# A minibinder for a phage head-tail joining protein

The target is a phage head-tail joining protein from Eubacteriales, or possibly one domain of it: MRKMNQRIIISKYIGEVQNDNGFDEPTWDDEYYSCWSAFKQVSGKEFISAKANNSENIVTFTVRYCNKTKVLLEVGETKKYKVIYKNNDYDILFCSDYNNLHQWIDIKAEVKV

The starting design is a 70-residue minibinder: PDFKAMSKTQLLRYYRRYRYRLRNRLNPPANPDDGDDGNEPAIGAAAAAADPEYQRLRRTLRMLLRLLQQ

Computed backbone of the complex, before any changes:
């Protein structure tokens, strides 16, 4: 049985607020959706780019397909979300519907340092 | 604290602080000594959602976001 035992937050971008330095700072809705996930650390040899110093830190969060998570599959919407896991922010690289069955979504993410 | 009297700089500092506290209530750090694979889902997370401190953090954070976005 696949163990869905890792709690994550999927945060949604709200908007920007100008900070003390005059730069825009994003604000996030951490209550958008929280759910159980299956966590897997992936050693990446796939398509290592010149910036792929973090390829060994790519992880997969598998979550159930539902109205709140299916938006991650939409072109242009994925970048409006991030994952929070164990107090670390993960930038979502891309999401896929596992075998197009509308049951599980694989979220490929990278920890933001 | 009277958030309505604060500058945006002060509000941002509180927003960051309360956001961090809310995250910790929703997803507490995993116990490193939990040696079995039976990580029970979110008895802690469900309790956090019903927790009066969580509800206070949530209401405060929503107030901060309203003030920042106006």

The site consists mostly of strands. Here the target offers hydrophobic side chains, including Ile9, Ile14, Val17, Trp28 and Trp104, among acidic ones such as Glu25, Asp30, Glu31 and Asp89. The binder has two helices joined by a long loop, and at the outset it cannot be placed on the target with confidence. All structures and binding effects described here are inferred by computation, not measured.

1. According to the model, Ala49→Pro likely enhances binding. The binder now takes up a defined position, although Pro49, in its long loop, makes no lasting contact with the target. Contacts therefore do not explain the gain, but proline restricts the backbone and may favor a suitable loop shape. The variant becomes the running best.

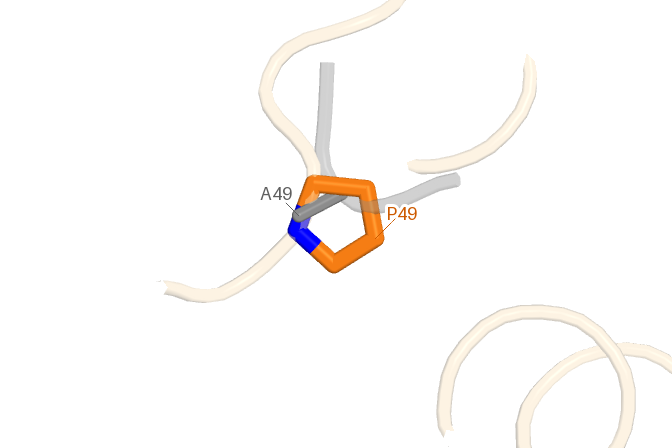
Binder Ala49→Pro is shown with the old side chain gray and the new one orange; target residues, blue in close-ups, are too distant to appear. Dashes in these pictures mark polar contacts in a single prediction; the text follows the consensus of the predictions, so the two can differ.

2. Relative to the running best, Arg19→Leu gives a far poorer predicted binder. Arg19, in the binder's first helix, lies against target Trp28 and Asp30 and forms a salt bridge with the latter, despite the like charge of target Lys82 nearby. Leucine is shorter and uncharged, which may explain why the variant has no reliable placement. Arg19 stays.

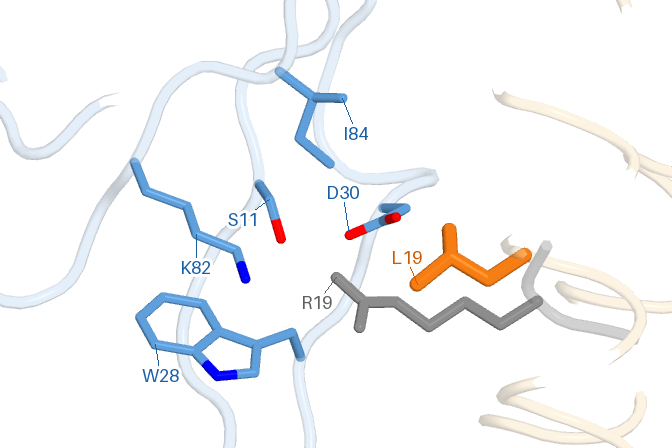
Binder Arg19→Leu is shown with target Trp28, Asp30 and Lys82.

3. The binder is changed by Gln69→Tyr, and a large enhancement of binding is predicted. Near the end of the second helix, glutamine only grazes target Ile14 and Thr27. Tyrosine rests against target Ile14, Gly15, Glu16, Val17 and Thr27, hydrogen-bonding to Thr27 and to the backbone of Gly15 and Glu16. A broad ring with a polar tip appears to suit this mixture of nonpolar surface and available backbone. Elsewhere, binder Thr9 gains a hydrogen bond to the backbone of target Asp20, while binder Ala45 loses its packing against target Tyr33. The mutation is carried forward.

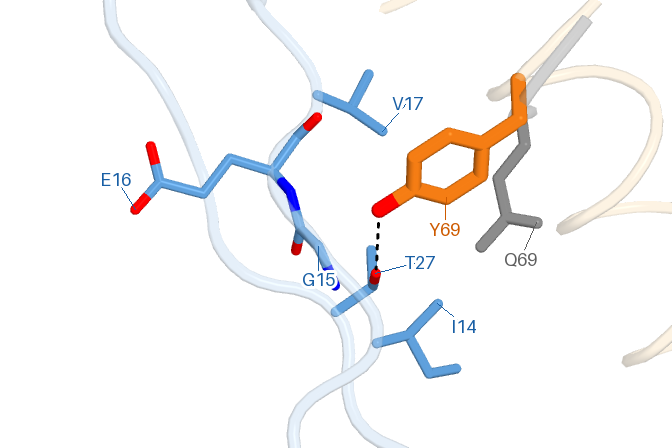
Binder Gln69→Tyr is shown with target Ile14, Gly15, Glu16, Val17 and Thr27.

4. Once Arg19→Tyr is in the sequence, affinity is expected to be much lower. A ring could in principle pack against target Trp28, but it cannot replace the salt bridge to target Asp30, and no convincing complex emerges. As with leucine, the missing positive charge is a plausible cause. The running best is unchanged.

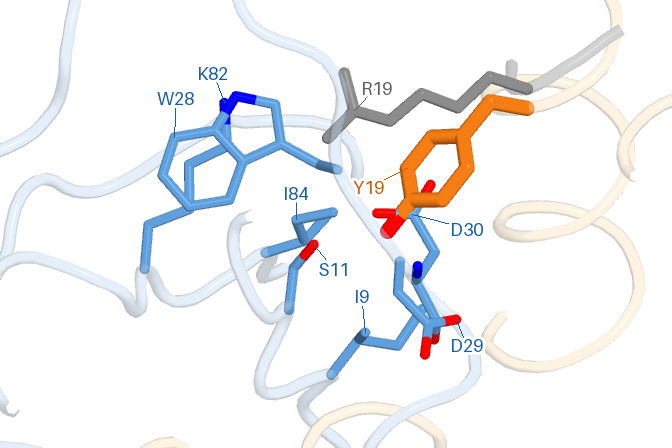
Binder Arg19→Tyr is overlaid on the earlier pose beside target Trp28, Asp30 and Lys82.

5. The Ala42→Ile variant is predicted to bind about as well as the running best. In the binder's loop, alanine brushes target Trp36, whereas isoleucine finds no consistent partner. The added hydrophobic surface apparently goes unused, and the mutation is not kept.

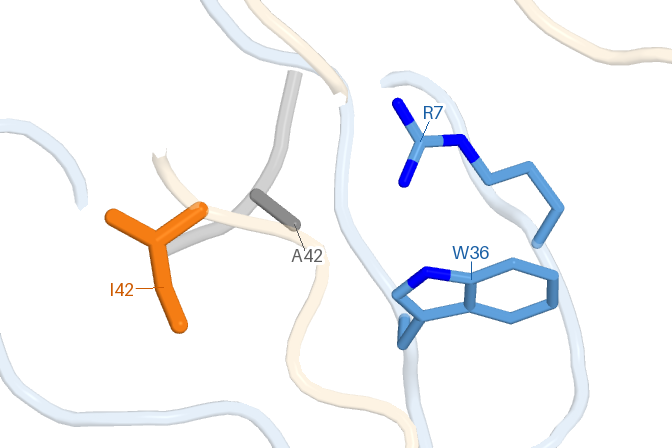
Binder Ala42→Ile is shown with target Arg7 and Trp36.

6. By the model's account, Arg16→Tyr likely diminishes binding greatly. Arg16, in the binder's first helix, forms a salt bridge with target Glu25. With neutral tyrosine the binder's placement becomes uncertain, suggesting that this charge pair also helps to anchor the helix. Arg16 is retained.

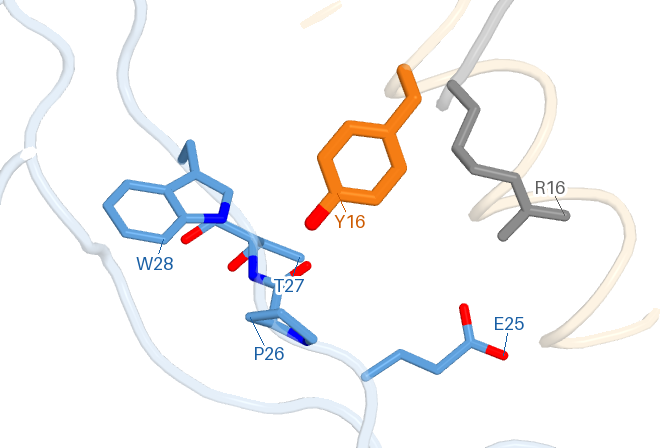
Binder Arg16→Tyr is overlaid on the earlier pose beside target Glu25, Pro26, Thr27 and Trp28.

7. Compared with the running best, Asn27→Glu/Asp36→Ser yields a much weaker binder in the model. Both positions are in the binder's loop, where Asn27 lightly touches target Ile9 and Asp36 has no stable contact. The variant has no well-defined binding mode. Such sparse contacts do not explain the loss, and neither mutation can be singled out. Both are dropped.

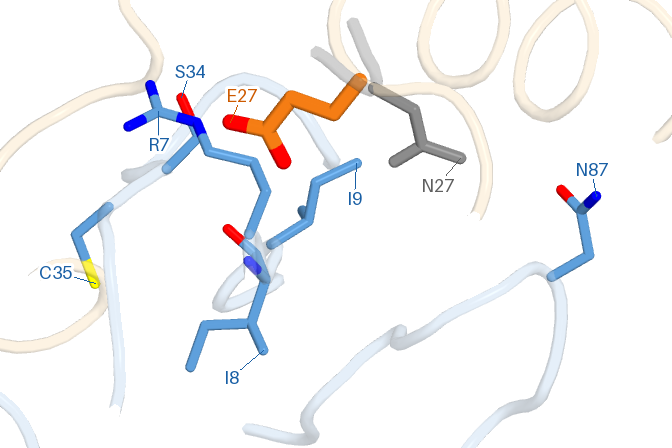
Binder Asn27→Glu is overlaid on the earlier pose beside target Arg7, Ile8 and Ile9.

8. The binder receives Arg19→Trp/Asp36→Leu, and the predicted result is severe impairment. Tryptophan cannot reproduce arginine's salt bridge to target Asp30, and the binder no longer docks convincingly. This agrees with steps 2 and 4, although replacing binder Asp36 may contribute even without a lasting target contact to lose. The pair is discarded.

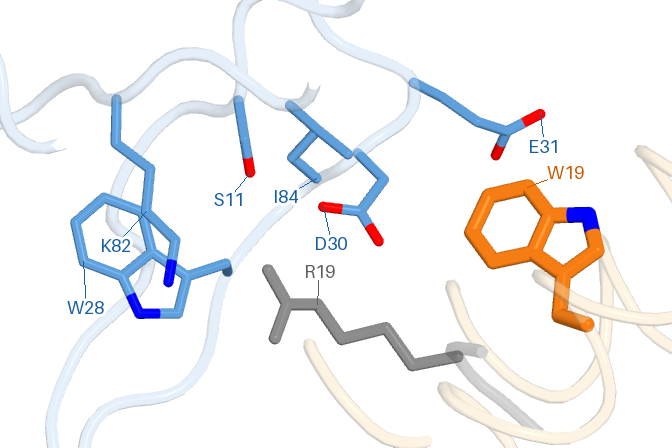
Binder Arg19→Trp is overlaid on the earlier pose beside target Trp28, Asp30 and Lys82.

9. With Asn31→Asp in place, computed affinity is essentially unchanged. This position in the binder's loop has no persistent contact with the target before or after, so the new charge probably has little to act on. The running best keeps Asn31.

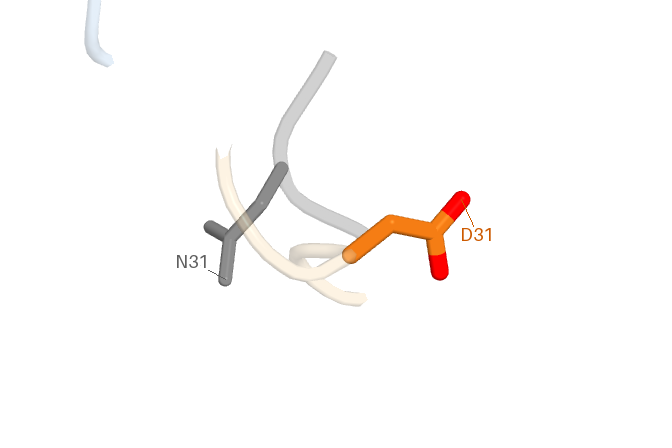
Binder Asn31→Asp is shown with the old binder overlaid on the new pose and no target residue near enough to draw.

10. The Lys8→Gly/Pro41→Lys variant is predicted to bind far worse. Binder Lys8 only skims target Val17, Gln18 and Asp20, and binder Pro41 has no steady partner, yet the variant cannot be placed reliably. The cause may be conformational: glycine can destabilize the first helix, and removing proline can loosen the loop. Their effects cannot be separated, and neither is kept.

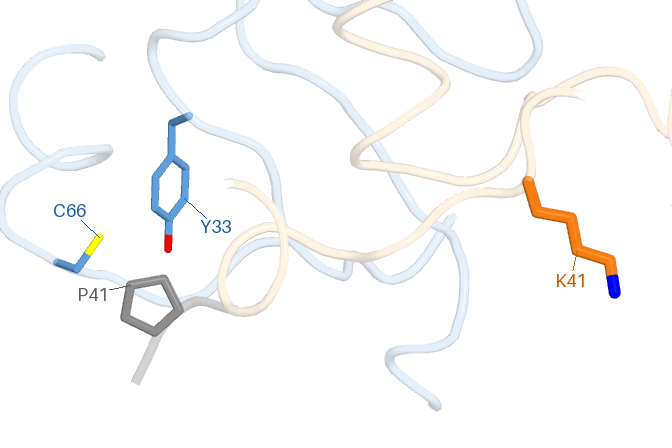
Binder Pro41→Lys is overlaid on the earlier pose beside target Tyr33 and Cys66.

11. The model indicates that Tyr15→Ile/Asp33→Asn likely weakens binding sharply. Tyr15, in the binder's first helix, lies against target Thr27 and hydrogen-bonds to the backbone of target Trp28, while binder Asp33 has no lasting contact. Isoleucine lacks both ring and hydroxyl, which could explain the variant's uncertain placement, though the loop mutation may share responsibility. The running best stands.

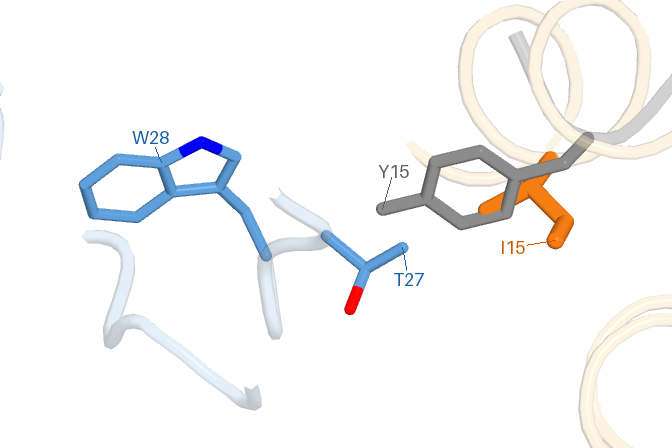
Binder Tyr15→Ile is overlaid on the earlier pose beside target Thr27 and Trp28.

12. Against the running best, Arg23→Met/Arg62→Ser makes a much poorer predicted binder. In the binder's first helix, Arg23 packs against target Ile84 and forms a salt bridge with target Asp89; in the second, Arg62 just reaches target Glu31. The variant has no dependable pose. Removing positive charge near these acids is a reasonable explanation, but the share of each mutation is unknown. Both arginines stay.

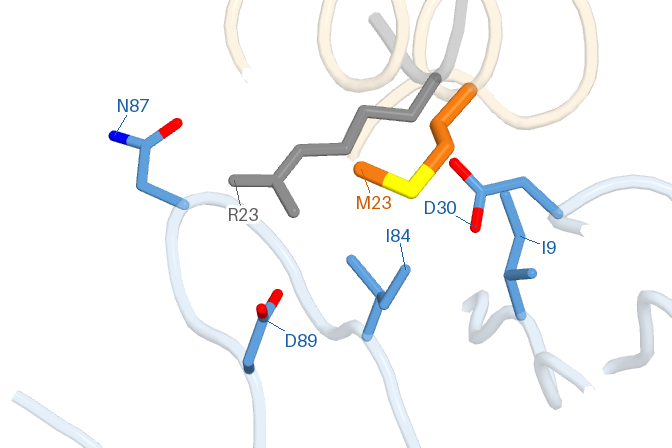
Binder Arg23→Met is shown with target Ile9, Ile84 and Asp89.

13. The binder is altered by Asp36→Asn, with no net effect predicted. Neither side chain engages the target steadily from the loop. The charge here seems dispensable, although serine and leucine, in steps 7 and 8, need not be as harmless as asparagine. The mutation is not adopted.

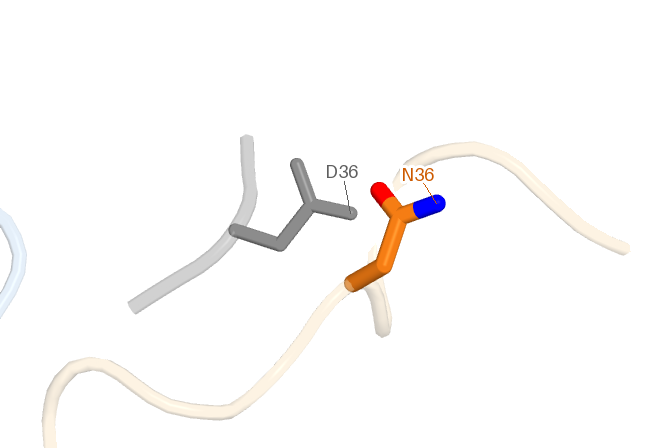
Binder Asp36→Asn is shown with the old binder overlaid on the new pose and no target residue within drawing range.

14. Once Asn27→Thr/Asp33→Trp is introduced, affinity is expected to stay about the same. Binder position 27 gives up its faint contact with target Ile9, and the new tryptophan finds no stable partner. The loop seems to tolerate both mutations without profiting, and neither is carried forward.

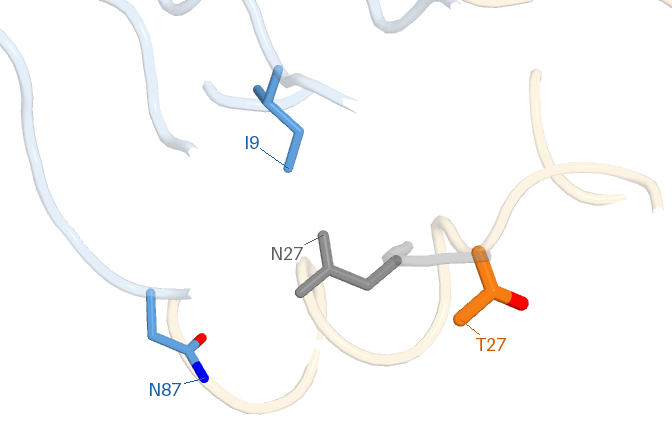
Binder Asn27→Thr is shown with target Ile9 and Asn87.

15. The Gly44→Ala/Tyr69→Gln variant binds far worse in the model. Binder Ala44 makes a glancing contact with target Arg7. At binder position 69, glutamine merely brushes target Ile14, Val17 and Thr27, without tyrosine's close packing and hydrogen bonds. Since step 3 isolates the opposite exchange, losing tyrosine probably explains much of the decline. The running best is retained.

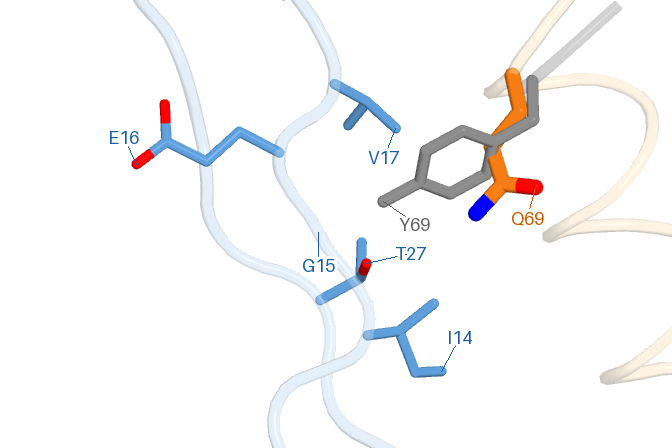
Binder Tyr69→Gln is shown with target Ile14, Gly15, Glu16, Val17 and Thr27.

16. According to the model, Leu22→Ile/Ile43→Val likely enhances binding. In the binder's first helix, position 22 goes from packing against target Glu31 to scarcely meeting it. In the loop, Val43 settles against target Met4, Arg64 and Trp104, whereas isoleucine has no lasting contact. The pose shifts: the backbone of binder Leu26 hydrogen-bonds to target Arg7, binder Pro41 meets target Met4, and binder Gly44 forms a backbone-to-backbone hydrogen bond with target Trp36. Closer engagement of the loop may explain the gain, but neither mutation can be credited alone. Both are kept.

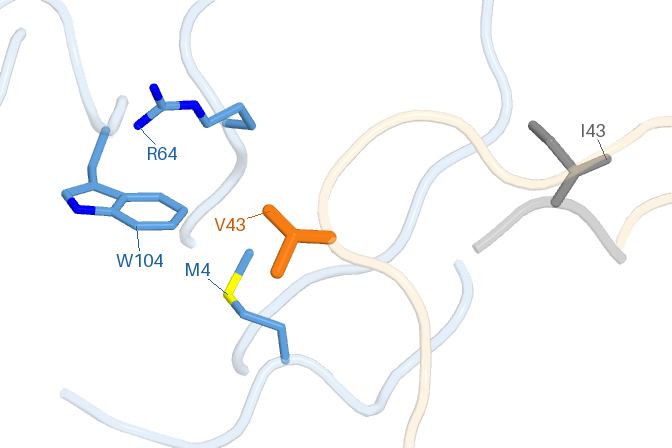
Binder Ile43→Val is shown with target Met4, Arg64 and Trp104, the old binder overlaid on the new pose.

The best design overall carries Leu22→Ile/Ile43→Val/Ala49→Pro/Gln69→Tyr. It has a confidently modelled interface and is predicted to bind far better than the starting design.

Its sequence is: PDFKAMSKTQLLRYYRRYRYRIRNRLNPPANPDDGDDGNEPAVGAAAAPADPEYQRLRRTLRMLLRLLYQ

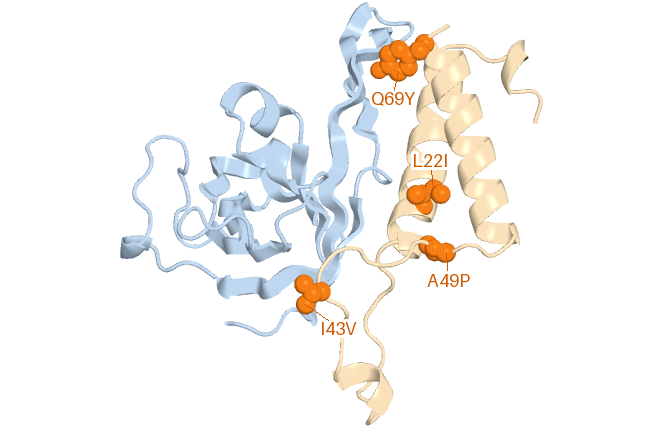
The final complex is shown with the target pale blue, the binder pale orange and the side chains that differ from the start as orange spheres.

The predictions favor a first helix that answers the target's acids with arginines: binder Arg16, Arg19 and Arg23 pair with target Glu25, Asp30 and Asp89, respectively. In the final design, Arg58 and Arg62 of the second helix add salt bridges to target Glu31. Tyrosine is strongly favored over glutamine at binder position 69, where it combines packing with hydrogen bonds to the target's backbone, and binder Tyr15 appears to play a similar part.

In the binder's loop, the predictions favor Pro49 and, together with Ile22 in the helix, a compact hydrophobic valine at position 43. Beside it, the backbone of binder Gly44 and Ala46 pairs with that of target Trp36 and Ser34. The predictions argue against trading the interface arginines for neutral side chains, even large aromatic ones, or giving up Tyr69. Extra bulk or charge at loop positions that scarcely meet the target brings no expected gain.